Mutating a nanobody against an archaeal ArsR-type domain

The target is an archaeal HTH arsR-type domain-containing protein: MAIIGSAKKELLEAIGREPSHGYELSERVGISKSSVYDHLGDLFESDLVKFKKRGRRKVYELTDKGEKLLEALE

The starting nanobody, numbered sequentially rather than by an antibody scheme: QVQLQESGGGLVQPGGSLRLSCAASGSIGRILVNGWYRQAPGKQRELVAAITSTGSTIYADSVKGRFTISRDNAKNTVYLQMNSLKPEDTAVYYCTADLASNDFEYWGQGTQVTVSS

Co-folded model of the target and the binder:
Amino acid sequence: MAIIGSAKKELLEAIGREPSHGYELSERVGISKSSVYDHLGDLFESDLVKFKKRGRRKVYELTDKGEKLLEALE
Amino acid sequence: QVQLQESGGGLVQPGGSLRLSCAASGSIGRILVNGWYRQAPGKQRELVAAITSTGSTIYADSVKGRFTISRDNAKNTVYLQMNSLKPEDTAVYYCTADLASNDFEYWGQGTQVTVSS
């Protein structure tokens, strides 16, 4: 099984550089908003990202597992 | 485009039980987290319990062992079973939903829970 696709890897890298809202990630990674949110849902359910609230909006950040996965893929 | 409606609040004596329900309707899609928050008069809103789409749960220390969050996916309904209620549990309880499809968190209007002799 592939561990992670390139779009999901790019999202993890972007979030790892700084905690981000999903809408920001679409612009930074060049992926449609709907695809970003689908990927973020998958990453969340795989325990690779988590989120907290800033106001009424989710801010995504890496979990410890997500950070370790990125390190392994470098 | 998503509506959350709480029900099941009311007046109960200390030591009693209540079950809150939160029904989601509208363009629900994929829900990542359902939560219950409460706010007592003059206090800040606090997380009471949350359940993720994979079934993981989180509880505030003040309610562990007394409250149980659960979800019925077929009905898009989240429950909070509240046992051994104390006057300190008196608050307005709000349910929440965090959807995958956007950055926003949806909130219900709240239901009052009053624990008093």
């Amino acid at each position: 099984m592939a561990i992670i696709g390139s779009a999901k890897k790019e999202l993890l890298e972007a979030i790892g550089r700084e905690p981000s809202h999903g809408y920001e990630l679409s612009e930074r990674v060049g992926i449609s908003k709907s695809s970003v949110y689908d990927h973020l849902g998958d990453l969340f359910e795989s325990d690779l990202v988590k989120f907290k609230k800033r106001g009424r909006r989710k801010v995504y950040e890496l979990t410890d597992k997500g950070e370790k996965l990125l390190e392994a893929l470098e | 485009q998503v509506q959350l409606q709480e029900s099941g609040g009311g007046l109960v004596q200390p030591g009693g039980s209540l079950r809150l329900s939160c029904a989601a309707s509208g363009s629900i899609g994929r829900i990542l987290v359902n939560g219950w928050y409460r706010q007592a008069p003059g206090k800040q809103r606090e997380l009471v319990a949350a359940i993720t789409s994979t079934g993981s749960t989180i509880y505030a220390d003040s309610v562990k062992g007394r409250f149980t969050i659960s979800r019925d996916n077929a009905k898009n309904t989240v429950y909070l079973q509240m046992n051994s209620l104390k006057p300190e549990d008196t608050a307005v309880y709000y349910c929440t939903a965090d959807l995958a499809s956007n950055d926003f968190e949806y909130w219900g209007q709240g239901t009052q829970v009053t624990v008093s002799s």

All structures and outcomes here are computed predictions, untested by experiment.

1. Q: The binder's CDR3 Phe104 rests against target Arg57 and hydrogen-bonds through its backbone to Lys58. What does Phe104→Tyr do? A: The ranking hardly moves, and the starting design remains the incumbent. Tyrosine only grazes target Arg56 and Lys58, which suggests the former contacts count for little.

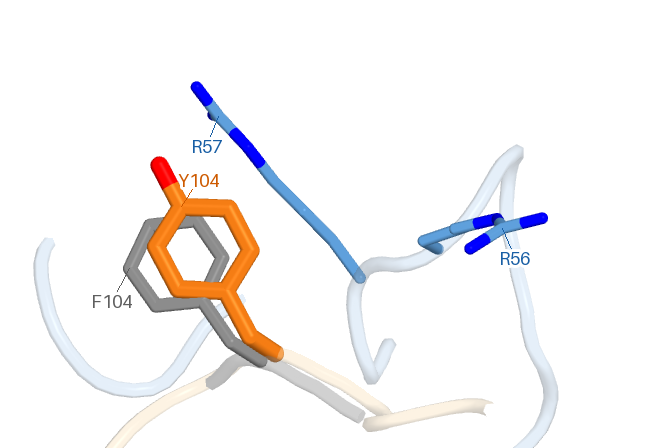
Phe104→Tyr beside target Arg56 and Arg57, with old side chains gray, new ones orange and target residues blue. In every panel, a dashed line is a polar contact in that particular model; some don't hold up in repeat predictions, and the text doesn't count them.

2. Q: CDR3 Ala100 just brushes Tyr37 and Gly41 on a target helix. How does Ala100→Phe fare? A: It ranks far lower and is dropped. No reliable binding arrangement emerges, perhaps because a ring cannot fit so near the helix.

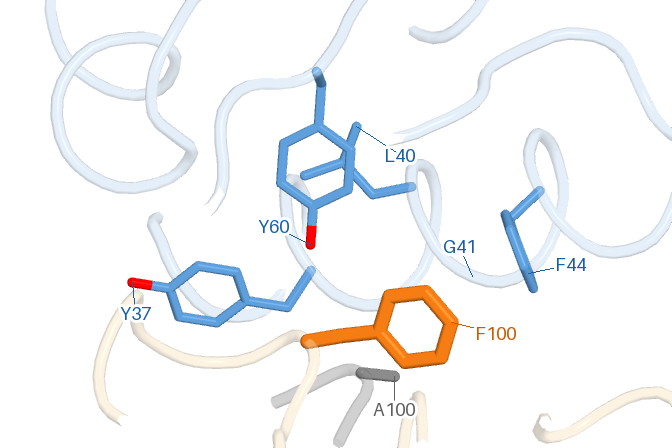
Ala100→Phe with target Tyr37, Gly41 and Phe44.

3. Q: CDR1 Arg30 forms salt bridges with target Asp42 and Glu45, and CDR2 Ser53 hydrogen-bonds to Glu45. In CDR3, Asn102 bonds through its backbone to target Lys58, and Glu105 pairs with Lys53. What follows from Arg30→Tyr, Ser53→Arg, Asn102→Trp and Glu105→Asp? A: The variant ranks much worse, and the incumbent stays. Its placement is uncertain. Losing Arg30's charge pairs may contribute, but no mutation is isolated.

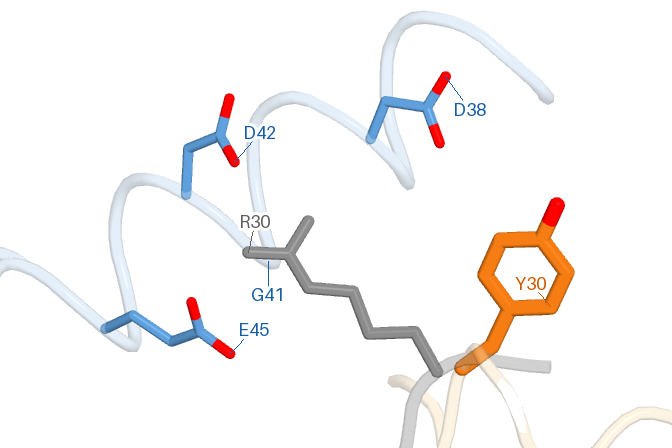
Arg30→Tyr, overlaid on the incumbent's pose, near target Asp42 and Glu45.

4. Q: Binder Arg30 faces the acidic helix, CDR1 Val33 touches target Phe44 and Phe51, CDR2 Thr52 touches Phe44, and Phe104 meets Arg57. What about Arg30→His, Val33→Pro, Thr52→Leu and Phe104→Leu? A: The modelled interaction gets much weaker, so the set is discarded. No dependable pose appears. Proline might distort the backbone beside the aromatic patch, though the blame cannot be assigned.

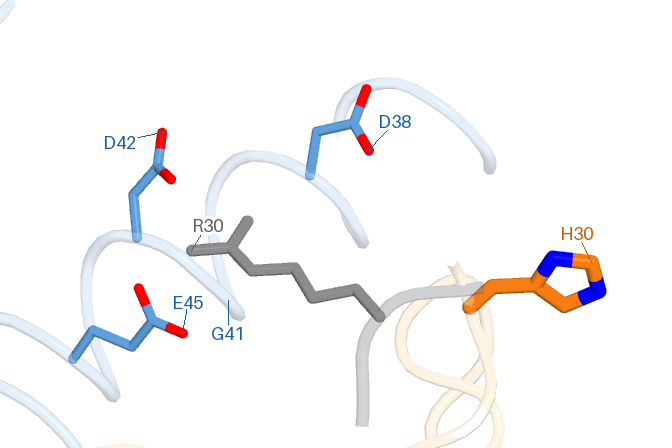
Arg30→His, overlaid on the incumbent's pose, near target Asp42 and Glu45.

5. Q: CDR1 Leu32 and Val33 cover target Phe44 and Phe51, while binder Arg30 meets Asp42 and Glu45, and Phe104 meets Arg57. How do Arg30→Tyr, Leu32→Asp, Val33→Trp and Phe104→Asp perform? A: They rank far below the incumbent and are rejected. The binder has no clear placement. A charge and a bulky ring may both fit poorly where aliphatic side chains lay on the aromatic patch.

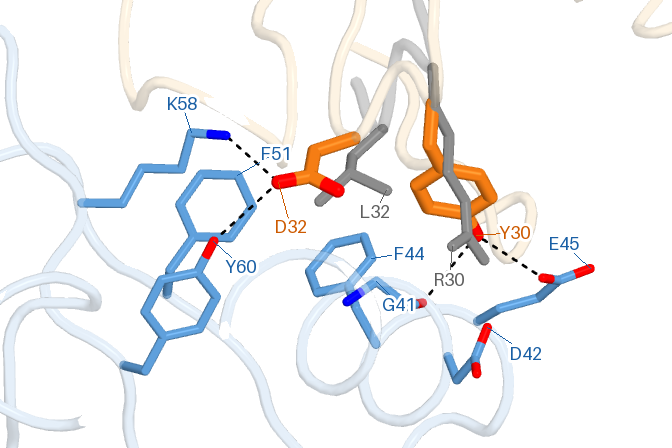
Leu32→Asp and Arg30→Tyr with target Asp42, Phe44, Glu45 and Phe51.

6. Q: Besides its salt bridges, binder Arg30 lies against target Gly41 and hydrogen-bonds to its backbone. What does Arg30→His do alone? A: It ranks about level, leaving the incumbent in place. Histidine gives up those contacts but hydrogen-bonds to target Glu45. A compact polar partner apparently suffices for this acidic patch.

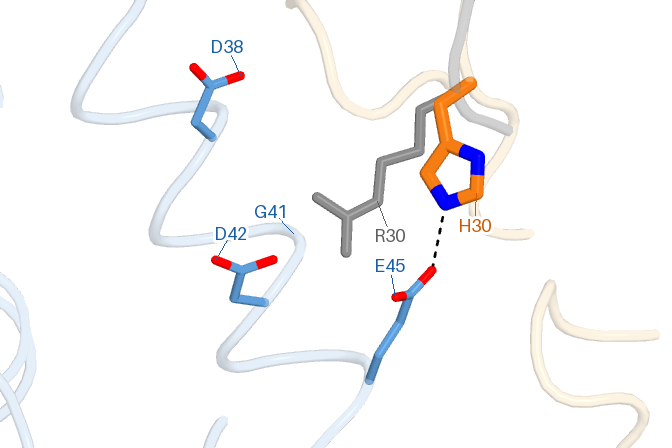
Arg30→His near target Asp38, Gly41, Asp42 and Glu45.

7. Q: In CDR3, Asp98 pairs with target Lys53 and touches Phe51 and Lys58, Ala100 skims the helix, and Asn102 and Phe104 make backbone bonds to Lys58. What comes of Asp98→Tyr, Ala100→His, Asn102→Trp and Phe104→Gln? A: The ranking falls steeply, and nothing is kept. The prediction settles on no convincing pose. Crowding and the loss of Asp98's charge are both plausible causes.

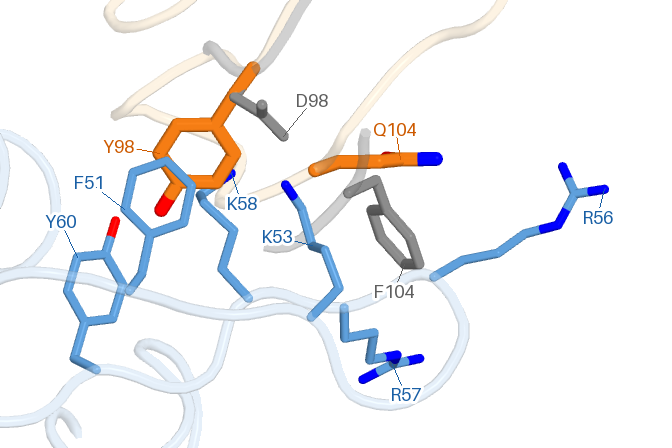
Asp98→Tyr and Phe104→Gln, overlaid on the incumbent's pose, near target Lys53, Arg57 and Lys58.

8. Q: Binder Thr52 touches target Phe44, CDR3 Leu99 and Asn102 make backbone bonds to Lys58, and Glu105 pairs with Lys53 and bonds to Arg56's backbone. What happens with Thr52→Leu, Leu99→Pro, Asn102→Glu and Glu105→Asp? A: The variant ranks higher and becomes the incumbent, carrying all four forward. The contacts with Phe44 and Lys58 persist, Asp105 now forms salt bridges with both Lys53 and Arg56, and binder Asp98 settles against Lys53. Added negative charge may suit this basic surface, and proline may stiffen the loop, but the credit belongs to the set.

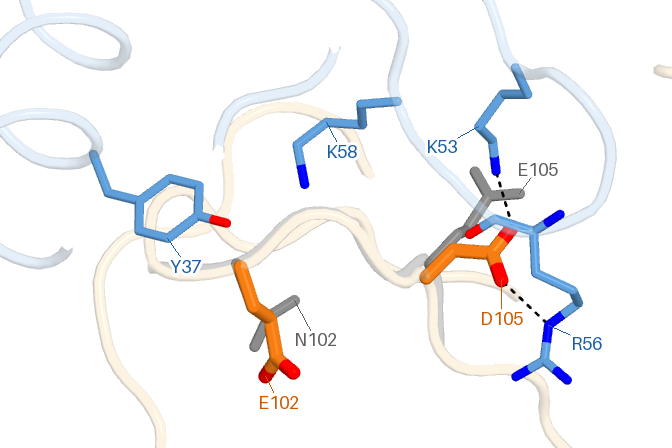
Glu105→Asp and Asn102→Glu with target Lys53, Arg56 and Lys58.

9. Q: CDR3 Asp103 hydrogen-bonds to target Tyr37 and the backbones of Gly22, Tyr23 and Lys58. Binder Leu52 touches Phe44, Ala100 grazes Tyr37, and Phe104 lies against Arg56 and Arg57. How do Leu52→Asn, Ala100→Asp, Asp103→Gly and Phe104→Arg fare? A: They rank far worse and are set aside. No trustworthy pose results. Glycine removes a carboxylate well suited to the backbone amides at a helix's start, and Arg104 would face like charges, so either could matter.

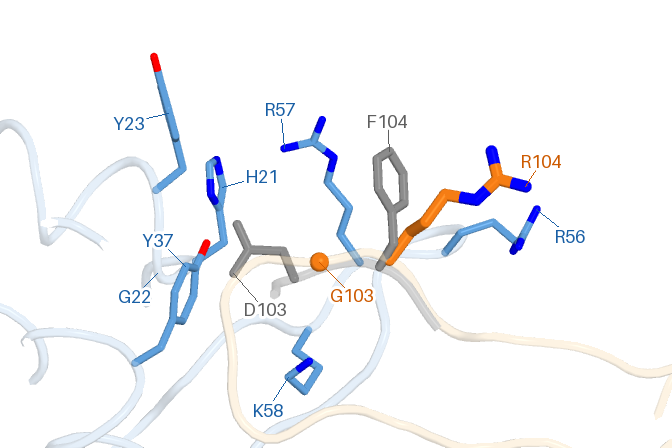
Asp103→Gly and Phe104→Arg, overlaid on the incumbent's pose, near target Gly22, Tyr23, Tyr37 and Arg57.

10. Q: Binder Leu52 meets target Phe44, Glu102 bonds to Lys58, Phe104 touches Arg56 and Arg57, and Asp105 pairs with Lys53 and Arg56. What about Leu52→Glu, Glu102→Ser, Phe104→Leu and Asp105→Glu? A: There is little change in rank, and the incumbent holds. Glu52 still touches Phe44, Ser102 keeps the backbone bond, and Leu104 touches Arg57. Glu105 retains the salt bridge to Lys53 but not to Arg56. These positions seem flexible, although gains and losses could be cancelling.

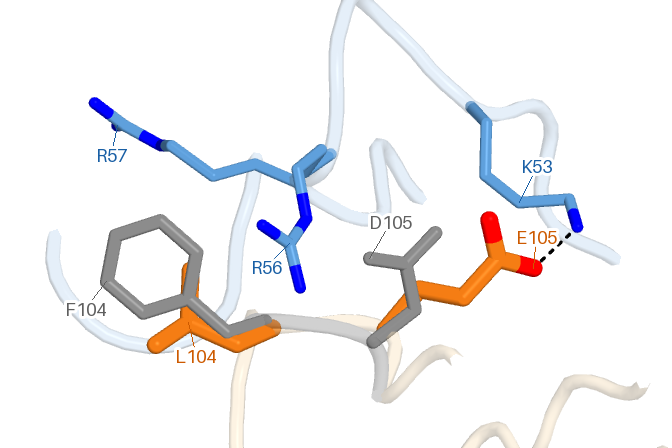
Asp105→Glu and Phe104→Leu with target Lys53, Arg56 and Arg57.

11. Q: Binder Pro99 and Glu102 make backbone bonds to target Lys58, Phe104 rests on Arg56 and Arg57, and Asp105 pairs with Lys53 and Arg56. What do Pro99→Leu, Glu102→Asp, Phe104→Tyr and Asp105→Glu bring? A: The modelled interaction gets far weaker, and the variant is dropped. Positions 99 and 102 keep their bonds, but Tyr104 makes only glancing contact and Glu105 lacks the Arg56 salt bridge. Both of those residues were tolerated before, so the contacts do not explain so large a fall. Losing proline's rigidity is one possibility.

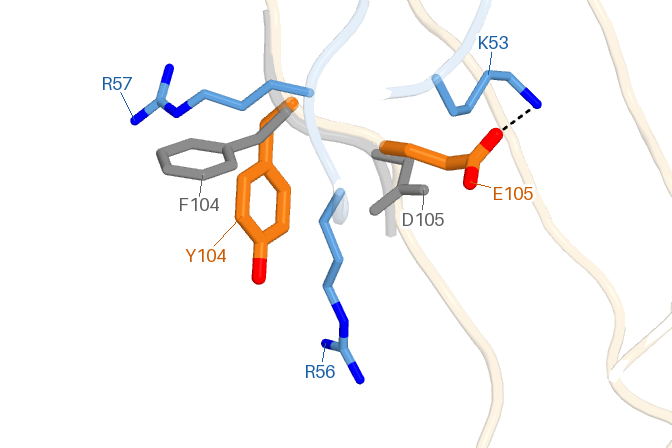
Asp105→Glu and Phe104→Tyr with target Lys53, Arg56 and Arg57.

12. Q: Binder Leu52 touches target Phe44, Ser53 bonds to Glu45, Pro99 bonds to Lys58, and Ala100 brushes Tyr37. How does the design respond to Leu52→Phe, Ser53→Gly, Pro99→Leu and Ala100→Gly? A: It ranks much lower, so the incumbent continues. Its position on the target is unresolved. Adding glycines while removing proline could loosen both loops, and Ser53's hydroxyl is gone too.

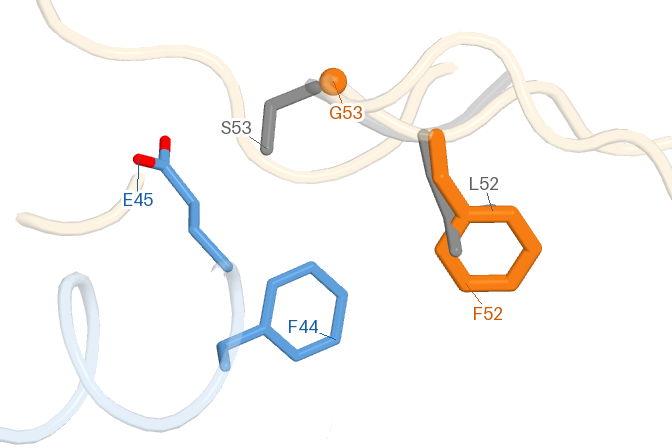
Leu52→Phe and Ser53→Gly with target Phe44 and Glu45.

13. Q: In the incumbent, Arg30 pairs with target Asp42 and Glu45 and bonds to Asp38's backbone. What does Arg30→Tyr do alone? A: It ranks far worse and is not kept. No credible pose is found. Since histidine was tolerated earlier, lost salt bridges are probably not the whole story, and tyrosine's larger, rigid ring may fit badly against the helix.

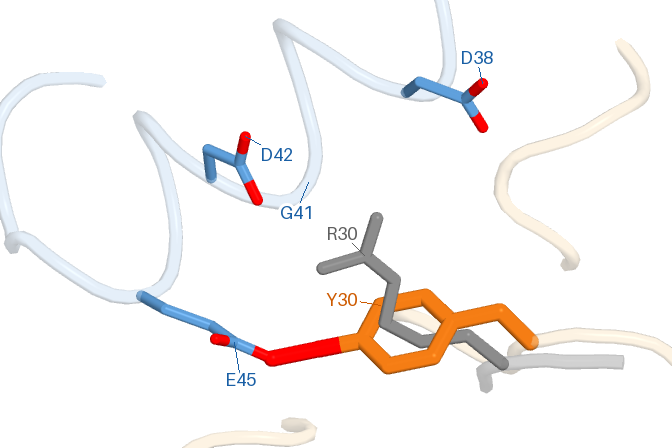
Arg30→Tyr near target Asp38, Gly41, Asp42 and Glu45.

14. Q: Binder Asp105 forms salt bridges with target Lys53 and Arg56, and bonds to Arg56's backbone. What follows from Asp105→Thr? A: The ranking drops sharply, and aspartate stays. The binder adopts another pose, in which Thr105 has no lasting contact with the target. As both aspartate and glutamate serve here, the negative charge probably helps hold CDR3 in place.

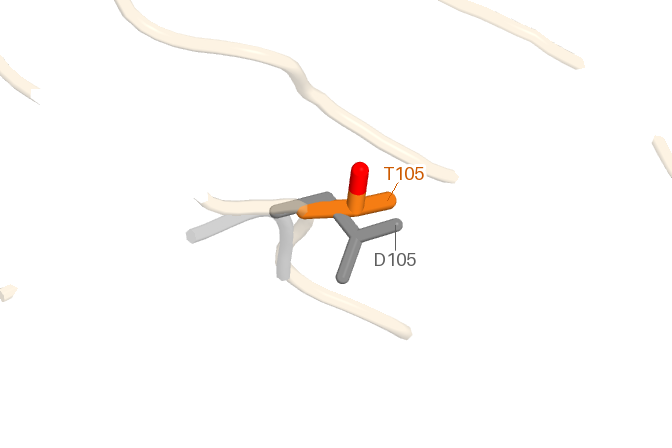
Asp105→Thr in the superimposed designs, with no target residue near enough to draw.

15. Q: Binder Arg30 and Ser53 engage target Glu45, Asp98 pairs with Lys53, and Asp103 bonds to Gly22, Tyr23 and Tyr37. What about Arg30→Phe, Ser53→Phe, Asp98→Ile and Asp103→Trp? A: The set ranks far lower and is discarded. The binder cannot be placed with confidence. Each mutation trades a polar partner for a hydrophobic one, likely leaving the target's charges and polar groups unsatisfied.

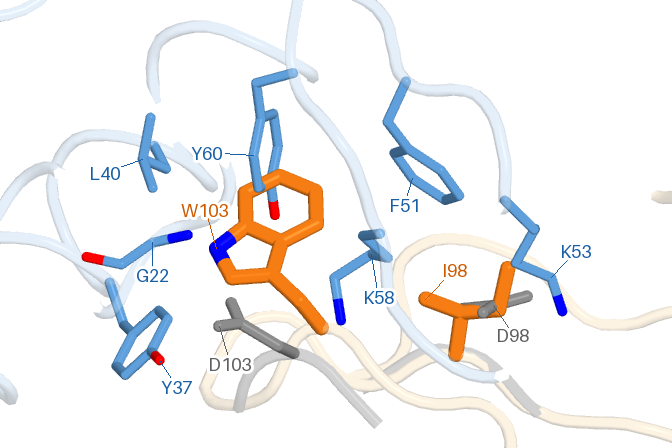
Asp103→Trp and Asp98→Ile, overlaid on the incumbent's pose, near target Gly22, Tyr37, Phe51 and Lys53.

16. Q: The binder's CDR2 Ile58 has no consistent contact with the target. What does Ile58→Glu do? A: It ranks better and becomes the incumbent. Glutamate makes no regular contact either, so the contacts do not explain the gain. A more polar surface or longer-range electrostatics might.

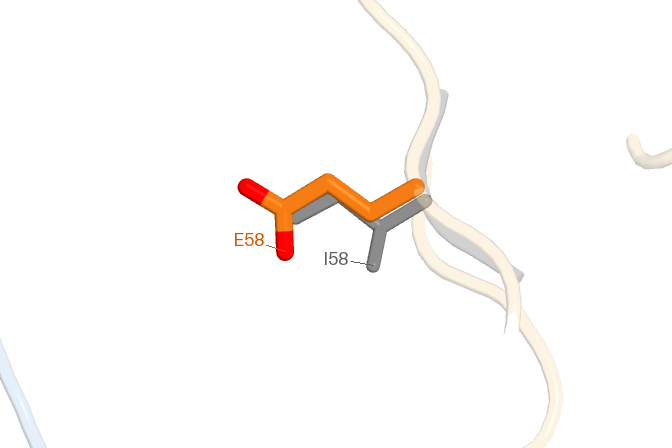
Ile58→Glu, with no target residue near enough to draw.

The best design carries Thr52→Leu, Ile58→Glu, Leu99→Pro, Asn102→Glu and Glu105→Asp. It ranks far higher than the start, with moderate confidence in its predicted interface.

Its sequence: QVQLQESGGGLVQPGGSLRLSCAASGSIGRILVNGWYRQAPGKQRELVAAILSTGSTEYADSVKGRFTISRDNAKNTVYLQMNSLKPEDTAVYYCTADPASEDFDYWGQGTQVTVSS

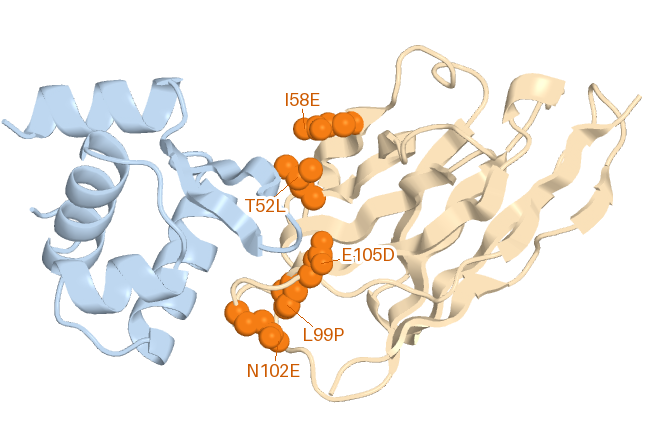
The final complex, with the target pale blue, the binder pale orange and the mutated side chains as orange spheres.

What does this target want? The predictions favor an acidic CDR3 along its basic strand and loop. The clearest need is a carboxylate at binder position 105 facing target Lys53. Binder Asp98 also pairs with Lys53, and Asp103 anchors at Gly22, Tyr23 and Tyr37, though neither was mutated alone. Binder Pro99 and Glu102 hold target Lys58 through their backbones.

On the helical side, the predictions favor arginine or histidine at binder position 30 and retain Ser53 beside target Glu45. Aliphatic Leu32 and Val33 cover target Phe44 and Phe51. Binder positions 52, 102 and 104 accept some variety, and glutamate outranks isoleucine at 58. The predictions argue against tyrosine at 30, phenylalanine at 100, threonine at 105, and wholesale replacement of polar contacts with hydrophobic side chains.